The target is a chromosomal replication initiator DnaA C-terminal domain-containing protein from Aquimarina.

Target sequence: MEQKKKEHSYSELQREIDKLITKFGMTKAITIVHHLSGEPRSVKNEKQKVQLLVTFITTESRRLFGCEVSVTDHENTKECLDARMTTYHLIKTYTDLSYSQIGKRFGQSKRAVIHHHNKCKDVLSIPQFHKSFMSTYHLLERNVIQFLAKIN

Starting minibinder sequence: DELAEILAALQARLQQIVDRARGGADREEIRRALMELYREAMRAYFRLRERGGNDDDLRIRFLVLLNEVEQLRFR

The predicted pose of the binder on its target:
């Protein structure tokens, strides 16, 4: 009864690695694979892993962009707006959460989340005009990739 | 470790806020208490991130707390 050895072929693995390379580029993909080859941290389930990653992205963005958290509900400083748009962009990049799910997490409409995500993409498309932002963004993304590898 | 003691105190404050919310405390009072807790937890986490060393377990525990507070802030 040779049902099928179609479960997970090397070809399927290659396609998944290609997706990783397409999403992150070769250098970042190698970094991710290297860390996943090591001893993983014990994070019990996939939903908890996603929430932990979202929380890390949020707090690290605020830390590196210098967003001072206040007791008010509205943070409209440049630092906090940069942190917010970067947070939504990185969550969209590194998780499968929908814009609606992100909005629910942060008390914002789906449209506001899309706006901030698109604004971050626009900034990233003209890096020569945003050198300070790009320096912070690259450090932040490196830290996110390292954290992602630790929790998998 | 001072930061581990701070984490324990922040966790206890979160439980007290949850108990007050279940007991019918004013929603705006609860929201402000959660914001203040979040702010203090973020400050302690920033101190942990800056001191260096291999504090991965404590960093994860802070992130768990921050996630719980953040999810409650906007419900």
């Amino acid at each position: 009864m040779e049902q099928k050895k179609k479960e997970h072929s090397y070809s399927e693995l290659q396609r998944e690695i290609d997706k990783l390379i397409t999403k992150f580029g070769m250098t970042k993909a190698i970094t991710i694979v290297h860390h996943l080859s090591g001893e993983p941290r014990s994070v019990k389930n996939e939903k908890q892993k996603v929430q932990l990653l979202v929380t890390f992205i949020t707090t690290e963005s605020r830390r590196l962009f210098g967003c001072e958290v206040s007791v008010t509900d509205h943070e409209n400083t440049k630092e906090c707006l940069d942190a917010r748009m970067t947070t939504y962009h990185l969550i969209k990049t590194y998780t499968d959460l929908s814009y609606s799910q992100i909005g629910k997490r942060f008390g914002q409409s789906k449209r506001a989340v899309i706006h901030h995500h698109n604004k971050c993409k626009d900034v990233l498309s003209i890096p020569q005009f945003h050198k300070s932002f790009m320096s912070t963004y690259h450090l932040l993304e490196r830290n996110v990739i390292q954290f992602l590898a630790k929790i998998n | 470790d001072e930061l581990a003691e701070i984490l324990a105190a922040l966790q206890a404050r979160l439980q007290q806020i949850v108990d007050r919310a279940r007991g019918g405390a004013d929603r705006e009072e609860i929201r402000r208490a959660l914001m203040e807790l979040y702010r203090e937890a973020m400050r302690a986490y920033f101190r942990l991130r800056e001191r260096g060393g291999n504090d991965d377990d404590l960093r994860i525990r802070f992130l768990v707390l921050l996630n719980e507070v953040e999810q409650l802030r906007f419900r």

All structures and changes in binding described here were predicted by a computational model, and none was measured.

The first mutant carried V64P, in the binder's third helix, where the valine only grazed target L52. Compared with the parent (the best design so far, here the starting one), it was predicted to destabilize the complex severely. No reliable binding pose emerged. Proline lacks the backbone NH that a helix needs, so it probably distorted this one.

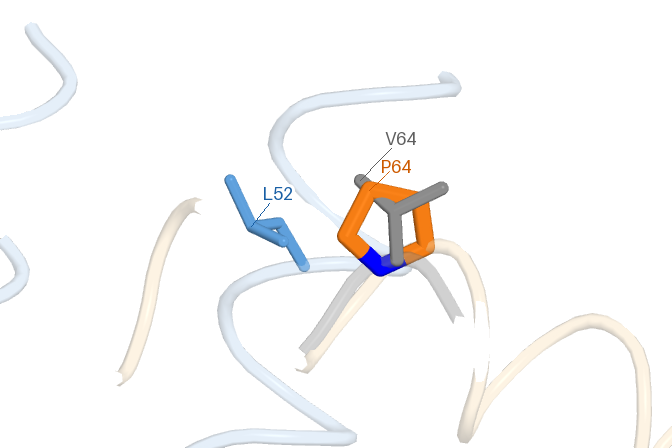
V64P, overlaid on the parent's pose near target L52, with the old side chain gray, the new one orange and target residues blue. Here and below, any dashes link polar atoms that lie close in one sampled model; a bond that most other predictions lack is treated as absent in the text.

E50Y/D57E/I60G/E70R altered both contact helices. Binder E50 and E70 had formed salt bridges with target R63 and R62 respectively, I60 had rested on target F147, and D57 had no steady partner. The combination was expected to reduce affinity sharply, and the model could not place it with confidence. Removing two acids opposite arginines and putting glycine in a helix were both plausible causes.

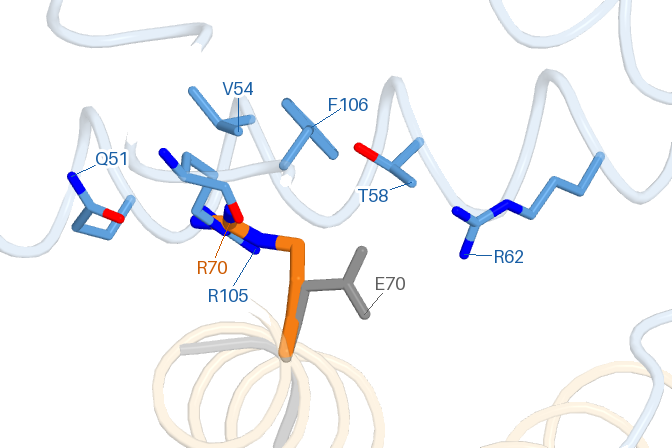
E70R, overlaid on the parent's pose, with target T58, R62, R105 and F106.

Y38F/M42Q/L66V/E70Q centered on the binder residues around target R62. Y38 had hydrogen-bonded to that arginine and E70 had paired with its charge, while M42 lay against target T59, R62 and V69, and L66 brushed T55 and T59. This mutant was predicted to be very harmful. It had no dependable pose, perhaps because several partners of R62 changed at once.

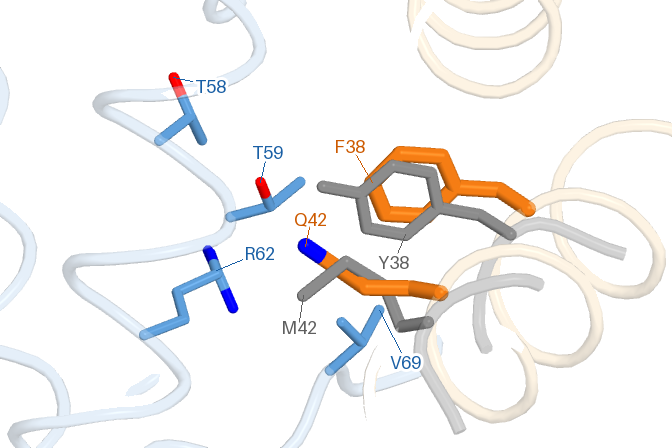
M42Q and Y38F beside target T58, T59, R62 and V69.

R49Y replaced a second-helix arginine that formed a salt bridge with target E60 and lay against the like-charged target R63. The edit was expected to hurt. Tyrosine kept the contact with R63 but lost the bridge, suggesting that attraction to E60 outweighed any repulsion between the arginines.

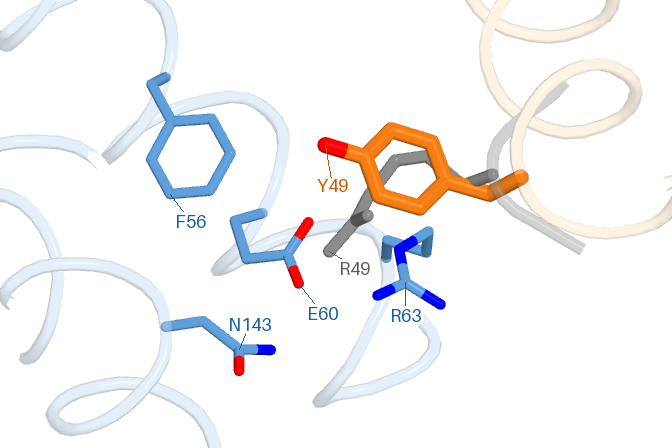
R49Y with target F56, E60, R63 and N143.

In M35L/Y45W/E70G/F74Y, the original side chains had touched target V71, T59, R62 and the F106–G107 pair, respectively. Predicted affinity was essentially unchanged, and the parent was kept. Binder L35 and Y74 retained the old contacts, while W45 reached target F56 and hydrogen-bonded to T59. Target R62 lost both its bridge to binder E70 and its hydrogen bond to Y38. Gains may have offset losses, but the E70 bridge appeared dispensable in this setting.

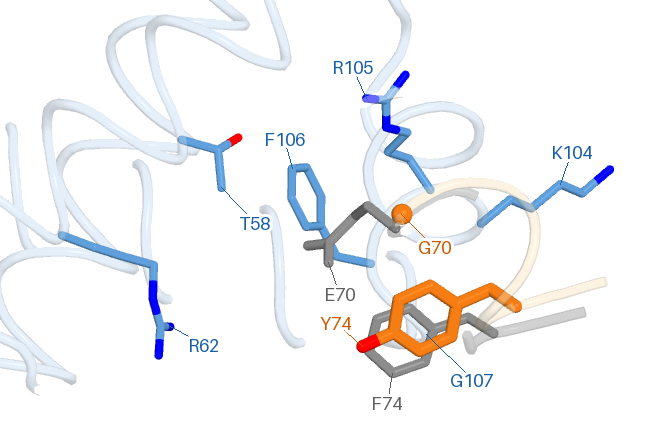
F74Y and E70G with target R62, R105, F106 and G107.

L63T changed a third-helix leucine nestled against target T55, F56 and F147. The model predicted strong destabilization of the complex. Threonine still touched all three and also L52, but the binder shifted, and its R49 lost the bridge to target E60. A short, polar, branched side chain probably filled this largely hydrophobic site poorly, despite having more neighbors.

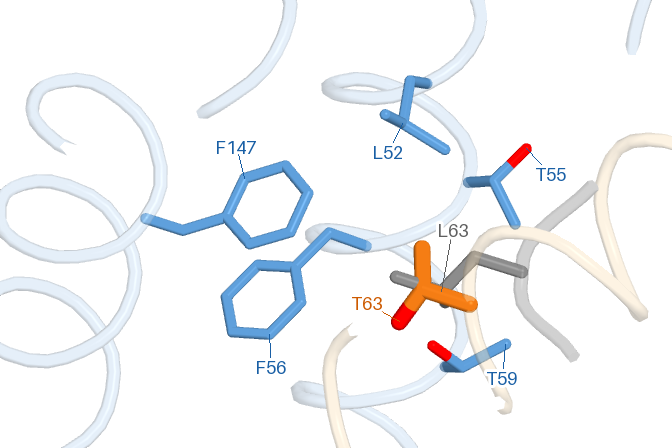
L63T among target L52, T55, F56, T59 and F147.

Y38A trimmed the second-helix tyrosine that hydrogen-bonded to target R62 and lay against R62 and V69. It was expected to reduce affinity. Alanine made no steady contact, presumably being too short to reach either residue.

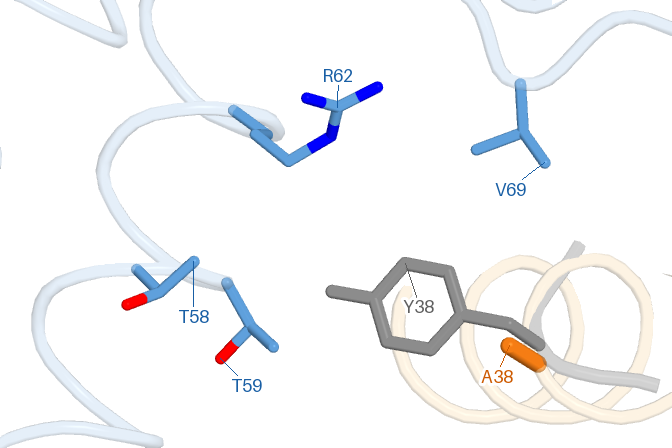
Y38A facing target T58, T59, R62 and V69.

Next came E36P/E50D/N67L/E70F. Binder E36 had only skimmed target V71, E50 and E70 had paired with target R63 and R62, and N67 had hydrogen-bonded to target T55 and R105. Together the edits were predicted to be very harmful, and no trustworthy pose was found. A proline within the second helix could have sufficed, though nonpolar replacements at 67 and 70 also removed polar partners for the target.

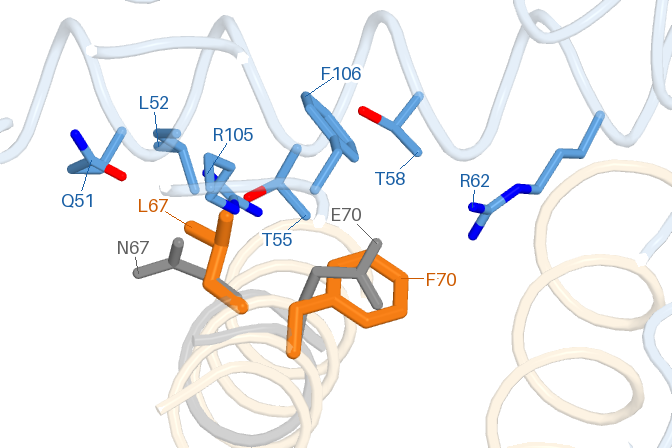
N67L and E70F, overlaid on the parent's pose, with target T55, R62, R105 and F106.

L63Y put a larger, aromatic residue in place of the leucine on target T55, F56 and F147. This was expected to hurt badly. The model could not settle on a pose, possibly because the ring would not fit. Taken with the threonine result, this suggested a site selective for leucine's size and nonpolar character.

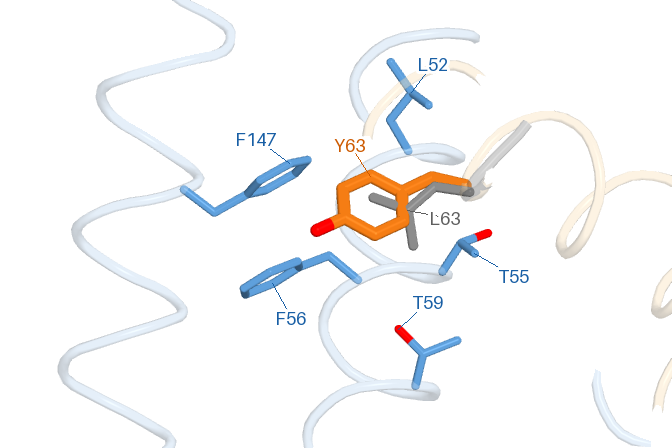
L63Y among target L52, T55, F56, T59 and F147.

R59Q edited a third-helix arginine that sat close to target K150, another positive charge. It was predicted to stabilize the complex, and the mutant became the new parent. Glutamine hydrogen-bonded to K150, so the gain likely came from exchanging repulsion for a neutral group able to accept a hydrogen bond from lysine.

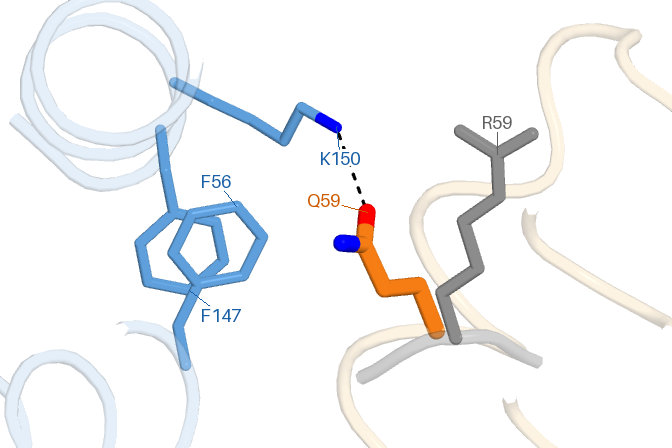
R59Q near target F56, F147 and K150.

R49Y was then tested on this parent, where the arginine still bridged to target E60 and leaned on target R63. Affinity was expected to fall. Tyrosine stayed against R63 and this time hydrogen-bonded to E60, but a neutral hydroxyl seemed an inadequate substitute for the charge pair.

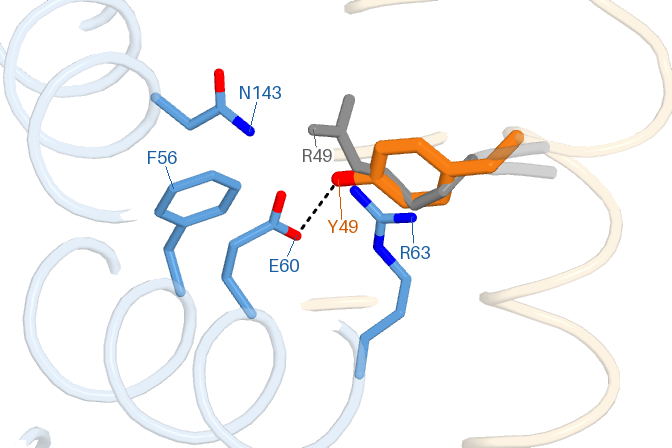
R49Y in the R59Q background, with target F56, E60, R63 and N143.

Y38F removed the hydroxyl from a tyrosine that, in this parent's model, only lightly touched target T58, R62 and V69. The edit was predicted to be harmful. Phenylalanine merely grazed R62. Such faint contacts did not explain the loss well, although the hydroxyl had bonded to R62 in the starting design.

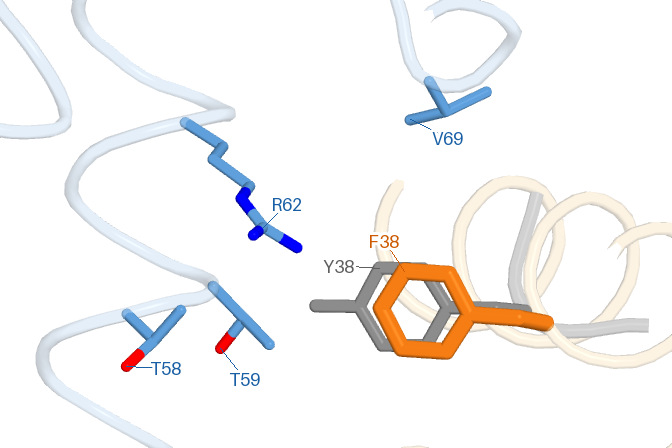
Y38F beside target T58, T59, R62 and V69.

M42E introduced an acid into the second helix, where methionine had lain against target T59, R62 and V69. It was predicted to be harmless but no better, so the parent stayed. Glutamate kept the T59 contact and formed a salt bridge with R62, but no longer covered V69. The charge pair may have just repaid the lost hydrophobic contact.

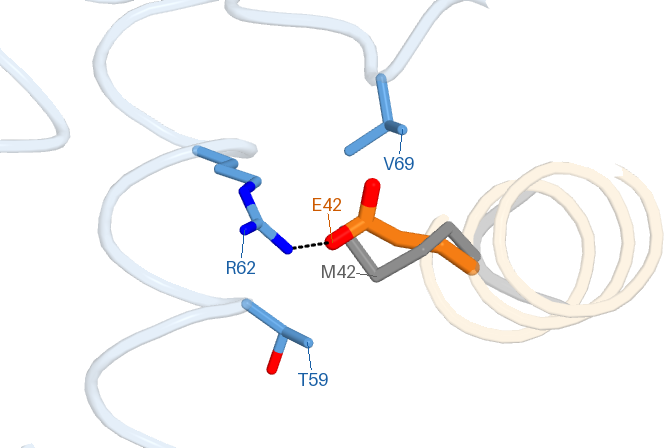
M42E with target T59, R62 and V69.

M35S/Y38F/R49Y/L66Q combined two earlier edits with two new ones. Binder M35 had rested on target V71 and R49 had engaged target E60 and R63, while Y38 and L66 made only glancing contacts. A large drop in affinity was expected. Binder S35 lost V71 and Y49 lost E60, though Q66 gained a hydrogen bond to target T59. Y38F and R49Y had each been unfavorable alone, so their costs probably accumulated, and the share of the other two remained unclear.

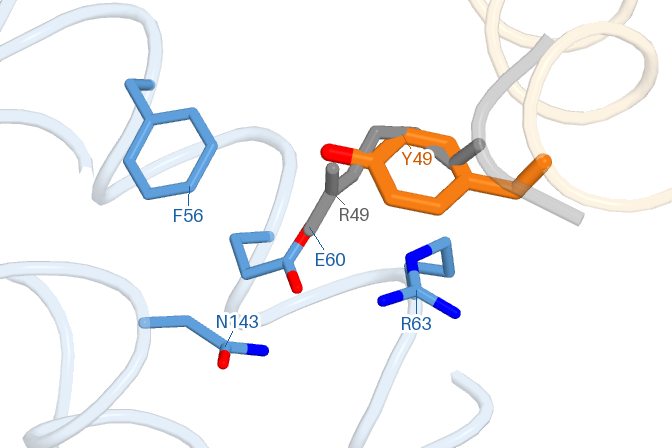
R49Y within the combined mutant, with target F56, E60, R63 and N143.

V64T exchanged the valine that grazed target L52 for a polar residue of similar shape. The predicted effect was negligible, and the edit was not retained. Threonine touched L52 just as lightly, supporting the idea that proline's problem here had been the backbone.

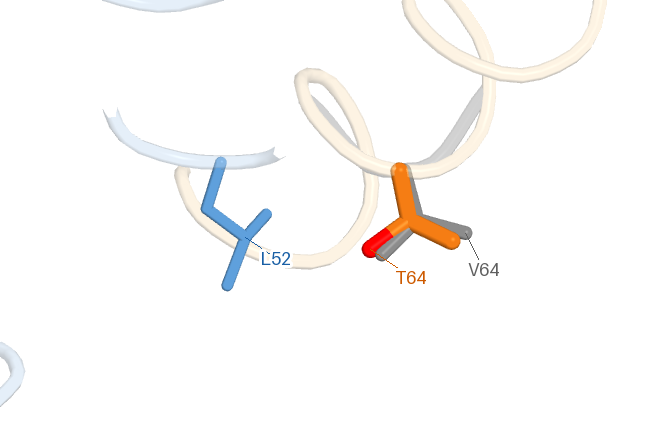
V64T near target L52.

N67D added a charge to the third-helix asparagine that contacted target T55 and hydrogen-bonded to R105. It was expected neither to help nor to hurt, leaving the parent in place. Aspartate stayed on T55 and formed a salt bridge with R105. The cost of shedding water from a charged group may have canceled the added attraction.

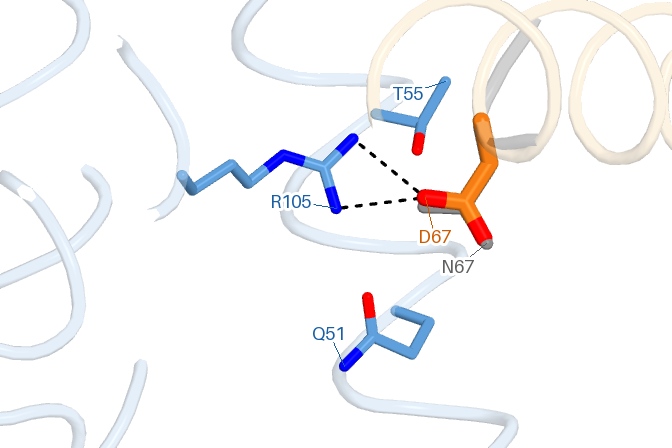
N67D with target Q51, T55 and R105.

E5R/E36Q/M42E/F46H spanned the first two helices. Binder E5 and E36 had no steady target contacts, M42 lay on target T59, R62 and V69, and F46 lay on target R62 and R63. The set was expected to enhance affinity and was adopted as the parent. R5 and Q36 remained out of contact, while E42 bridged to target R62 and hydrogen-bonded to T59. H46 bonded to both the side chain and backbone of target T59 and still touched R63. Elsewhere, binder R43 paired with target E68, and R39 bonded to the backbone of V69. This polar network plausibly suited the threonine and arginine surface. M42E alone had been neutral, however, and no single edit could be credited.

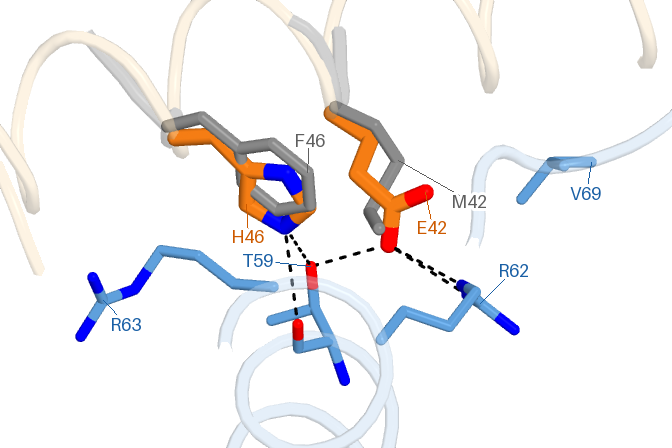
M42E and F46H with target T59, R62, R63 and V69.

R43T/D56W/Q59L/V64F replaced the binder's salt-bridge partners for target E68 and K150, the glutamine touching K150 and F147, and the valine near L52. The mutant was predicted to destabilize the complex. W56 spread over target Q146, F147 and K150, L59 touched F147, and F64 reached Q48 and L52. Both salt bridges and the glutamine's hydrogen bond vanished, as did the bonds from binder Y38 and R39. The added nonpolar contact apparently could not make up for them.

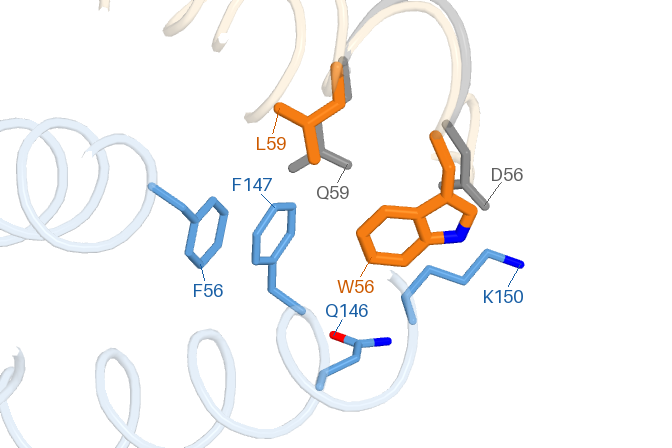
D56W and Q59L with target F56, Q146, F147 and K150.

M35R changed the second-helix methionine resting on target V71. No appreciable change in affinity was predicted, and the edit was left out. Arginine still touched V71, bonded to its backbone and formed a salt bridge with target D73. These bonds to a loop may have gained little over those with water, though the contacts alone did not account for the tie.

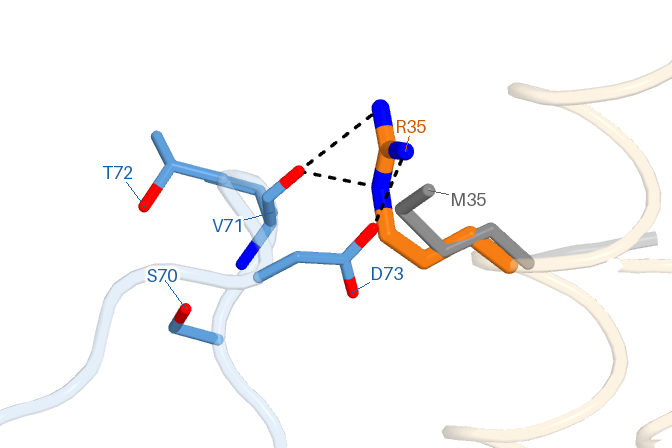
M35R beside target S70, V71, T72 and D73.

The best design overall carried E5R/E36Q/M42E/F46H/R59Q. It had a confidently modelled interface and was expected to bind far more strongly than the starting design.

Final minibinder sequence: DELARILAALQARLQQIVDRARGGADREEIRRALMQLYREAERAYHRLRERGGNDDDLQIRFLVLLNEVEQLRFR

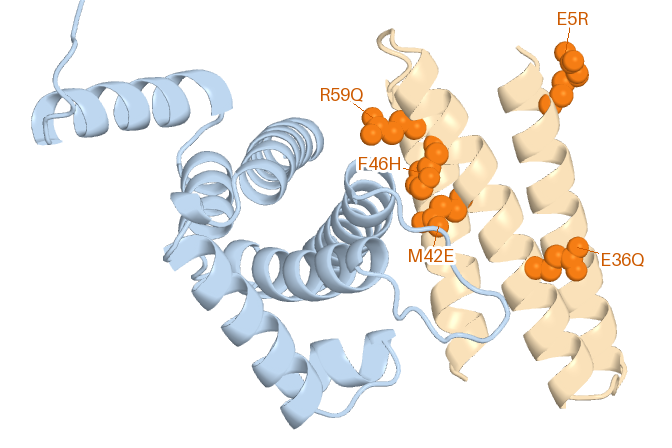
The final complex, with the target pale blue, the binder pale orange and the side chains that differ from the start shown as orange spheres.

The predictions favored a closely fitted hydrophobic contact with matched polar groups around it. On the binder's third helix, leucine was preferred at 63, against target T55, F56 and F147, with I60 also on F147. Target K150 was best served by neutral glutamine at binder 59, alongside D56. Either asparagine or aspartate at binder 67 suited target R105, and an aromatic residue at 74 covered F106.

On the second helix, the predictions favored tyrosine at 38, near target R62 and V69, and arginine at 49, opposite E60. Binder E42 and H46 suited target T59, R62 and R63, although their benefit appeared only within a larger set of edits. Binder E50 and R43 supplied charge partners for target R63 and E68, but neither was tested alone. Position 35 tolerated arginine and position 64 threonine, without predicted gain.

The predictions argued against proline in the contact helices, a smaller polar or bulkier aromatic residue at binder 63, a positive charge at binder 59, and trading established polar pairs for hydrophobic bulk. New salt bridges at binder 35, 42 or 67 did not by themselves raise predicted affinity, whereas the single edit that did had replaced a like-charge encounter with a hydrogen bond.